# Tuning a minibinder against a nucleotidyltransferase domain

Our target is a polymerase beta nucleotidyltransferase domain-containing protein from Puniceicoccales, possibly just one domain of it.

Here is its sequence: MSFPKLSNFFEQQSDVCVAFLFGSRARGEAKASDWDFAVCFNGMPGSRLDDLARLERLRAALASVLSSREDCIDLVDLKRAPLNLCITVAEEGEILKGAETLELFRFYQRAWSLQEEFHFRKVNGL

And here is our starting binder, a 65-residue helical miniprotein: PESLKERLRREIREIWLKYPDDPKAAADALLSLFESVPSEDLRELMKDPGGVIAYKFIRQFKRRQ

The site lies mostly on helices near the target's C-terminus. It offers the aromatic side chains F105, Y108 and W112, alongside polar ones such as E91, Q115 and E116. Binder helices 1, 2 and 4 face this surface.

Every structure here is a model, and every effect on binding comes from a computed interface score rather than an experiment. Each round alters the working design, our best so far. Swaps are always in the binder, and residues numbered above 65 always belong to the target.

## Round 1: F57D

We begin in helix 4 with F57D, which is predicted to be severely damaging. The original phenylalanine rests against the target's F105 and Y108. With aspartate, the binder cannot be placed reliably, so we have no new contacts to read. Presumably a small, charged group is a poor partner for those rings. We keep F57.

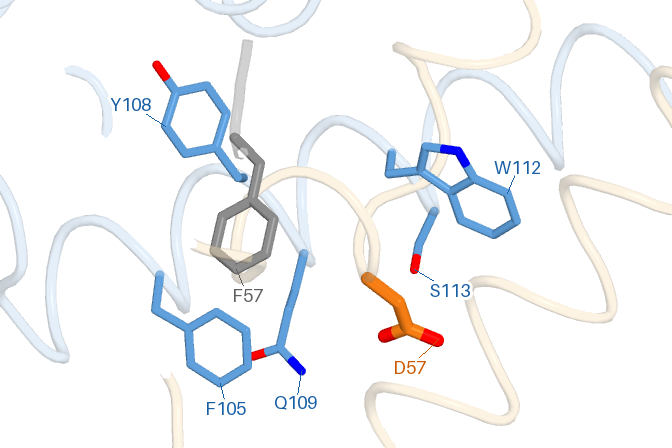
F57D overlaid on the earlier pose near target F105, Y108 and W112, with the old side chain gray, the new one orange and target residues blue. Throughout, dashed lines are the polar contacts of just the one model drawn; the text counts only contacts that most of the models share.

## Round 2: I53R

One helical turn away, I53R is expected to reduce affinity sharply. The isoleucine nestles among the target's A90, E91, A111 and W112, a largely nonpolar setting. The arginine variant yields no trustworthy binding geometry, and a likely reason is that its long, charged side chain cannot be buried there. Isoleucine stays.

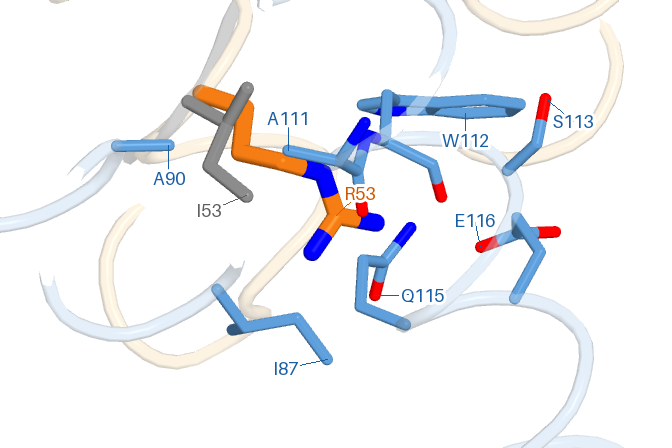
I53R overlaid on the earlier pose, with target I87, A90, A111 and W112.

## Round 3: R9A

Over in helix 1, R9A is predicted to be tolerated. Arginine hydrogen-bonds to the target's Q115, forms a salt bridge with E116 and leans on H119. Alanine gives all that up and simply touches W112. Perhaps these polar contacts earn little because water competes for them. With nothing gained, we retain R9.

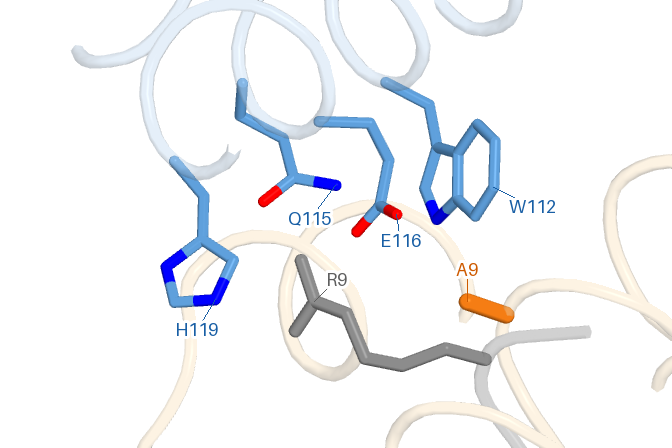
R9A beside target W112, Q115, E116 and H119.

## Round 4: F57W

F57W is far inferior by the score. Tryptophan still meets the target's F105 and Y108, and it adds L104. But contacts shift elsewhere: binder W16 loses Y108 and binder P49 loses E91, while others form. The larger ring may disturb the surrounding fit, so being aromatic is apparently not enough. We stay with phenylalanine.

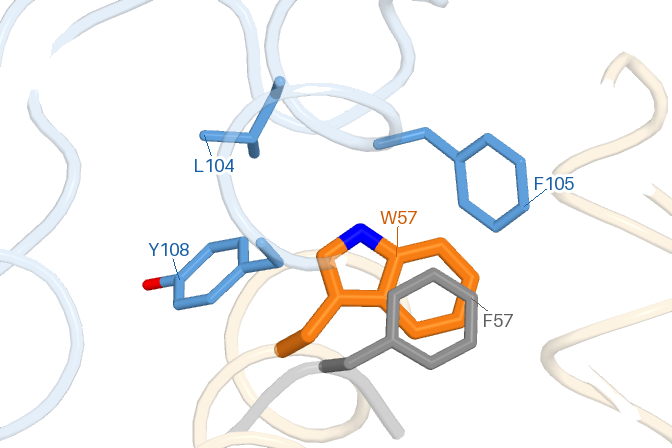
F57W among target L104, F105 and Y108.

## Round 5: V52A

Trimming helix 4 with V52A is expected neither to help nor to hurt. Valine lies against the target's E91, which alanine only grazes. Meanwhile, binder K56 trades its hydrogen bond to the E91 backbone for a salt bridge with E94. This edge of the interface seems adaptable, and the working design is unchanged.

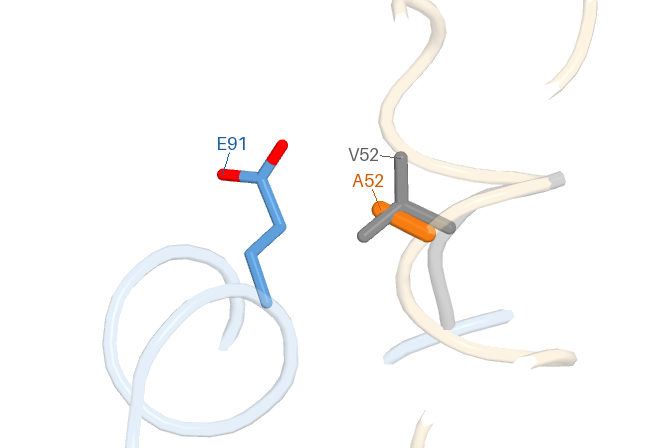
V52A next to target E91.

## Round 6: R13K

The conservative helix 1 swap R13K leaves predicted affinity about where it is. Both side chains lie along the target's W112, but lysine drops the salt bridge to E116. That suggests the bridge contributes little. We carry on with R13.

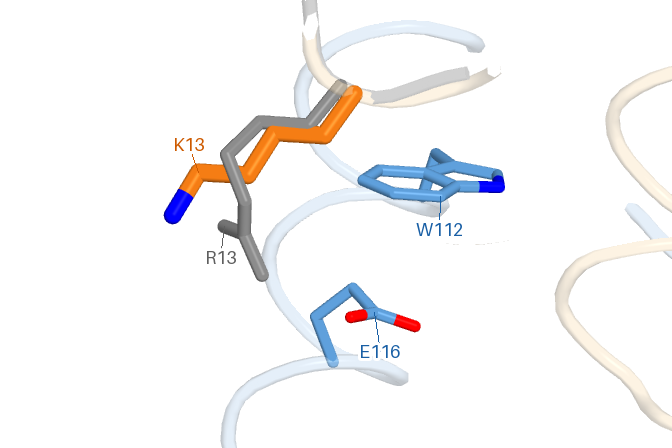
R13K with target W112 and E116.

## Round 7: Y19R and Q60L

Together, Y19R and Q60L are expected to hurt a great deal. Loop position 19 only brushes the target's F105 and Q109, before and after. In helix 4, glutamine 60 contacts I95, L104 and Y108, and leucine lets go of L104. Binder R9 and R13 also lose polar links to Q115 and E116, respectively. We cannot divide the blame between the swaps, and we discard both.

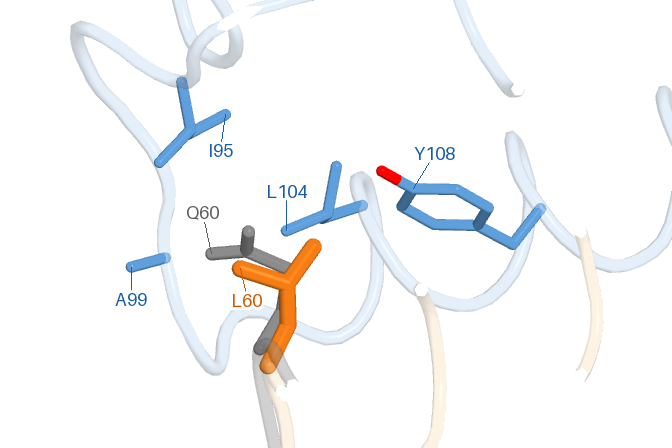
Q60L near target I95, A99, L104 and Y108.

## Round 8: R9H and P23T

The pair R9H and P23T is inferior by the score. Histidine replaces arginine's network with a hydrogen bond to the target's E116. In helix 2, threonine keeps proline's contact with F105 and adds L102. Since alanine is tolerated at position 9, we might suspect the loss of a rigid proline, but neither swap is tested alone. Both are dropped.

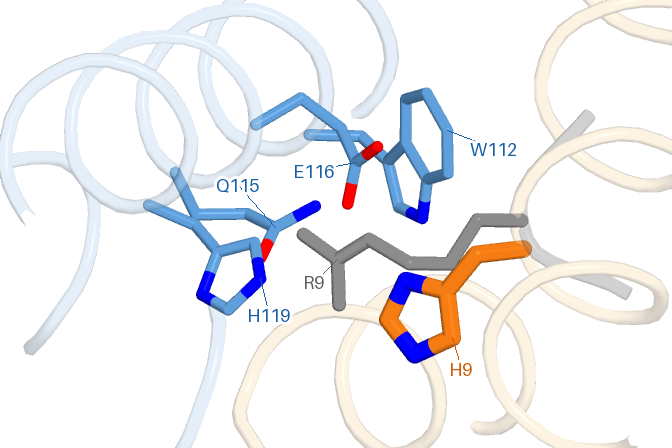
R9H facing target W112, Q115, E116 and H119.

## Round 9: L30M

L30M, in helix 2, is predicted to be advantageous. Neither leucine nor methionine makes lasting contact with the target, so contacts cannot explain this. The more flexible methionine might adjust how the binder's own helices fit together, though that is conjecture. M30 enters the working design.

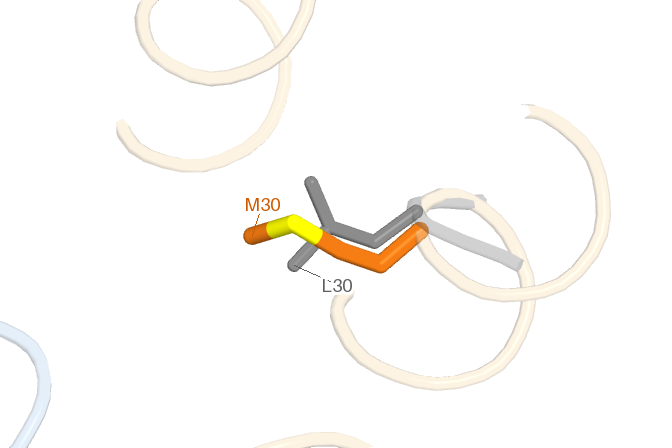
L30M, with no target residue near enough to show.

## Round 10: W16M

Back in helix 1, W16M is expected to reduce affinity. The broad tryptophan ring spans the target's F105, Y108, Q109 and W112, whereas methionine reaches only W112. A slender hydrophobic chain probably cannot cover this aromatic surface as a flat ring does. W16 remains.

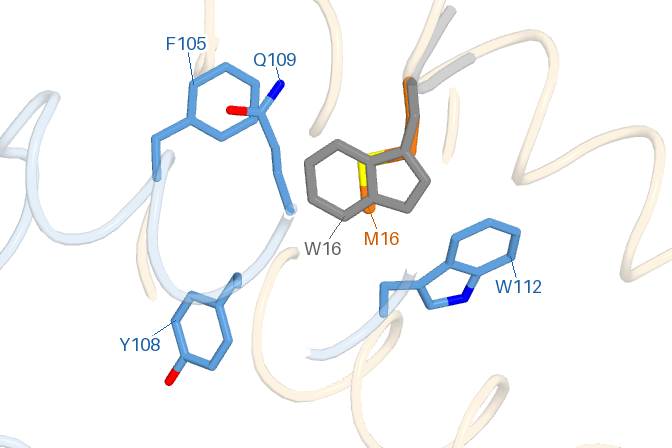
W16M against target F105, Y108, Q109 and W112.

## Round 11: Q60W

Q60W is roughly level with the working design by the score. Tryptophan keeps glutamine's contacts with the target's I95 and Y108, exchanges L104 for E94, and hydrogen-bonds to Y108 and, backbone to backbone, to E100. Binder K56 and R59 gain salt bridges to E94, but binder F61 loses Y108 and binder P49 loses E91. Gains and losses may cancel, and we pass on it.

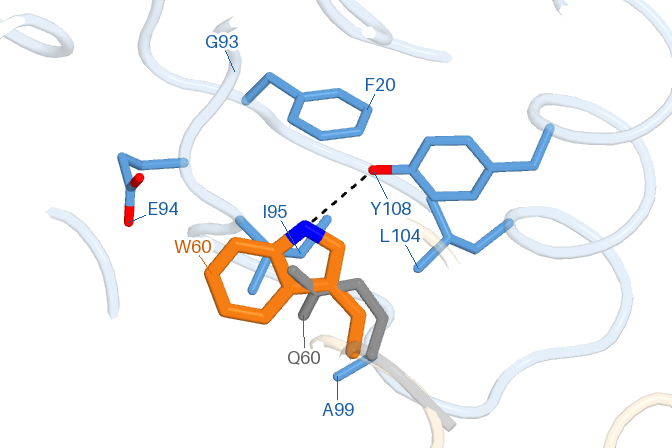
Q60W surrounded by target E94, I95, L104 and Y108.

## Round 12: Q60A

At the same position, Q60A is expected to enhance affinity. Alanine keeps only the contact with the target's Y108, giving up I95 and L104, while binder P23 picks up L102. Glutamine's reach is evidently unnecessary in the model. Alanine may steady the helix and spare a polar group from partial burial, although the contacts do not establish that. We adopt A60.

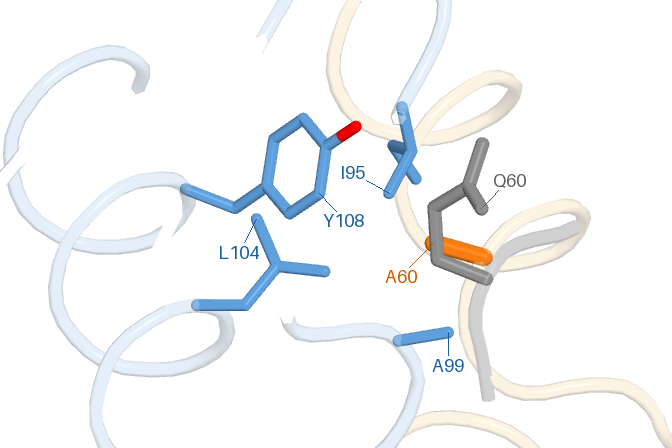
Q60A with target I95, A99, L104 and Y108.

## Round 13: A60P

Going on to A60P is predicted to be damaging. The residue's contact moves from the target's Y108 to A99, and binder G50 and K56 lose their hydrogen bonds to Q115 and E91, respectively. Proline lacks the backbone NH that a helix relies on, so it plausibly distorts helix 4. Alanine holds its place.

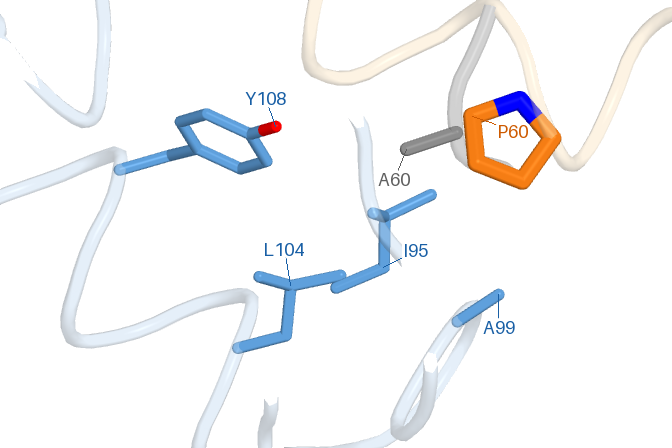
A60P near target I95, A99, L104 and Y108.

## Round 14: K56M

K56M, also in helix 4, is expected to hurt. In the working design, lysine hydrogen-bonds to the backbone of the target's E91 and G93 and lies against E91 and Y108. Methionine retains only nonpolar contact with E91, and binder G50 loses its bond to Q115. The cost may come from removing these interactions with nothing to replace them. We reject the swap.

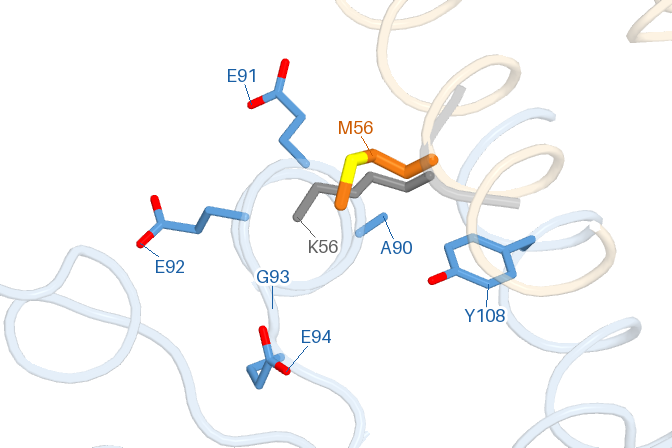
K56M alongside target A90, E91, G93 and Y108.

## Round 15: Y19L

The loop swap Y19L is inferior by the score. Tyrosine and leucine both merely skim the target's F105, so the interface offers no explanation. Tyrosine may support the loop between binder helices 1 and 2, which could also bear on round 7. We keep Y19.

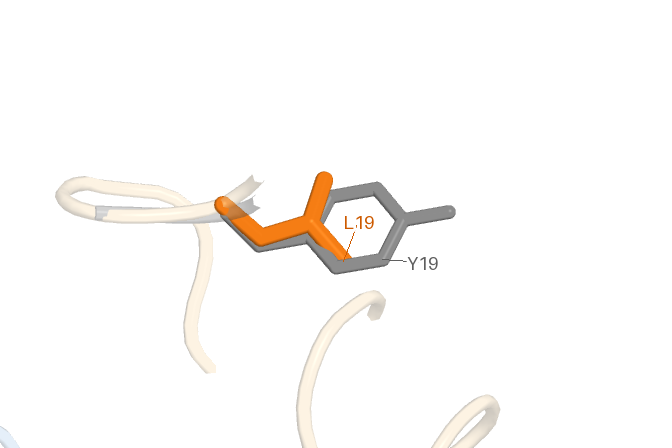
Y19L, with no target residue in drawing range.

## Round 16: P49H

P49H, early in helix 4, is predicted to be tolerated, with no clear benefit. Histidine preserves proline's contacts with the target's E91 and Q115, reaches I87 and adds a hydrogen bond to E91. That bond may only repay the cost of displacing water. Proline stays.

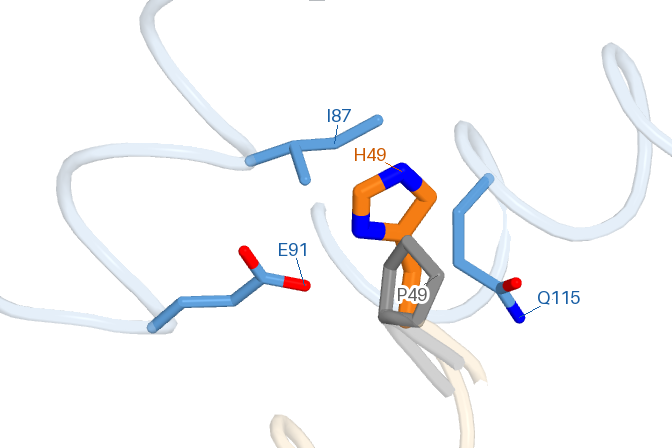
P49H beside target I87, E91 and Q115.

## Round 17: F61Y

F61Y adds just a hydroxyl group to helix 4, yet it is expected to reduce affinity greatly. Phenylalanine sits among the target's E100, T101, L104, F105 and Y108. Tyrosine hydrogen-bonds to the backbone of T101 and F105, but retains close packing only with E100. Accommodating the hydroxyl probably pulls the ring from its hydrophobic seat. We keep F61.

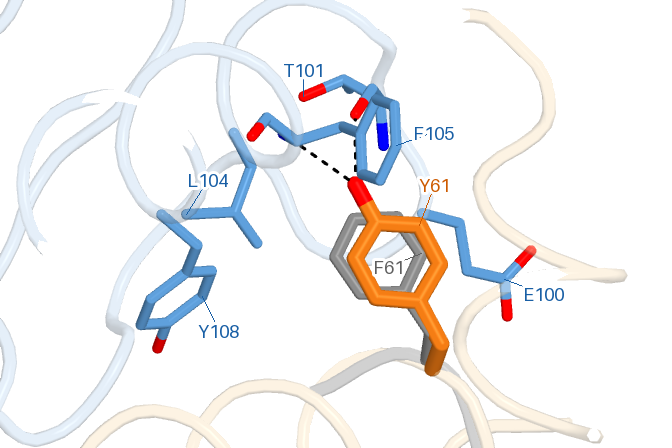
F61Y amid target E100, T101, L104, F105 and Y108.

## Round 18: I53V and K56L

Combined, I53V and K56L in helix 4 are superior by the score. Valine keeps the target's A111 and W112 and exchanges A90 and E91 for I87. Leucine gives up lysine's hydrogen bonds and Y108 contact, and settles against A90 and E91. Binder R59 now hydrogen-bonds to the A90 backbone.

This looks like a joint repacking, with R59 perhaps supplying the compensation that K56M lacks. Neither swap can be credited alone, and both go forward.

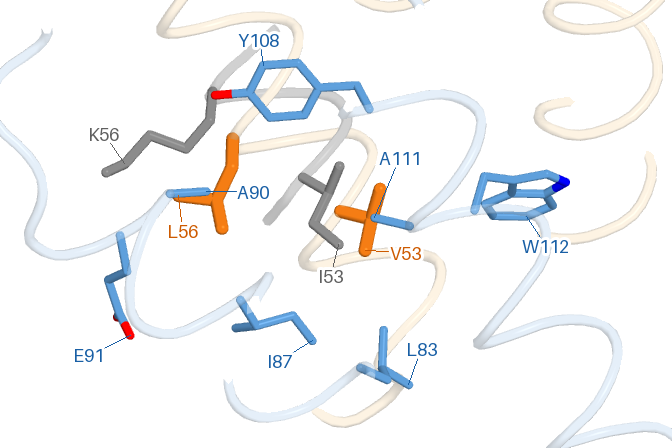
I53V and K56L with target I87, A90, E91, A111 and W112.

## The resulting design

Our best design overall carries L30M, I53V, K56L and Q60A. It is far superior to the start by the score, and its interface is predicted with confidence.

Its sequence is: PESLKERLRREIREIWLKYPDDPKAAADAMLSLFESVPSEDLRELMKDPGGVVAYLFIRAFKRRQ

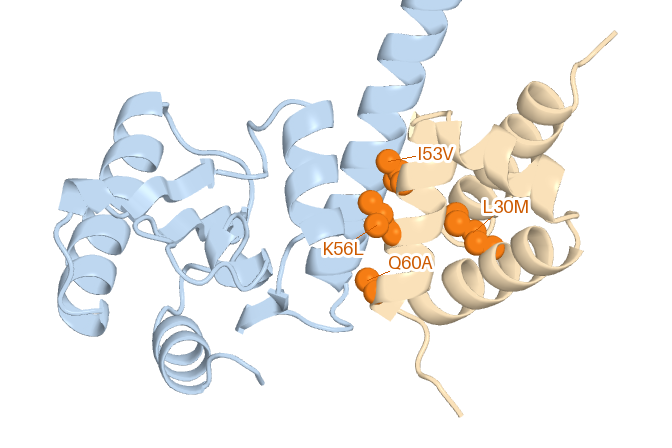
The whole final complex, with the target pale blue, the binder pale orange and the changed side chains as orange spheres.

## What this target wants

Above all, the predictions favor well-fitted hydrophobic cover for the target's F105, Y108 and W112. Binder positions 16, 57 and 61 appear to carry that interface, with a broad tryptophan at 16 and phenylalanine at both 57 and 61. Avoid a slimmer chain at 16, a charge or a larger ring at 57, and a hydroxyl at 61.

Along helix 4, they favor valine at 53 together with leucine at 56, covering the target's I87, A90, A111 and W112. Arginine at 53, methionine alone at 56 and proline at 60 are all predicted to hurt, while alanine is the preferred residue tried at 60.

Around the rim, binder positions 9, 13, 49 and 52 each accept a substitution, and extra hydrogen bonds or salt bridges bring no dependable predicted gain. Residues with little target contact still deserve care, since the predictions favor tyrosine at 19 and methionine at 30, possibly because they shape the binder that presents this surface.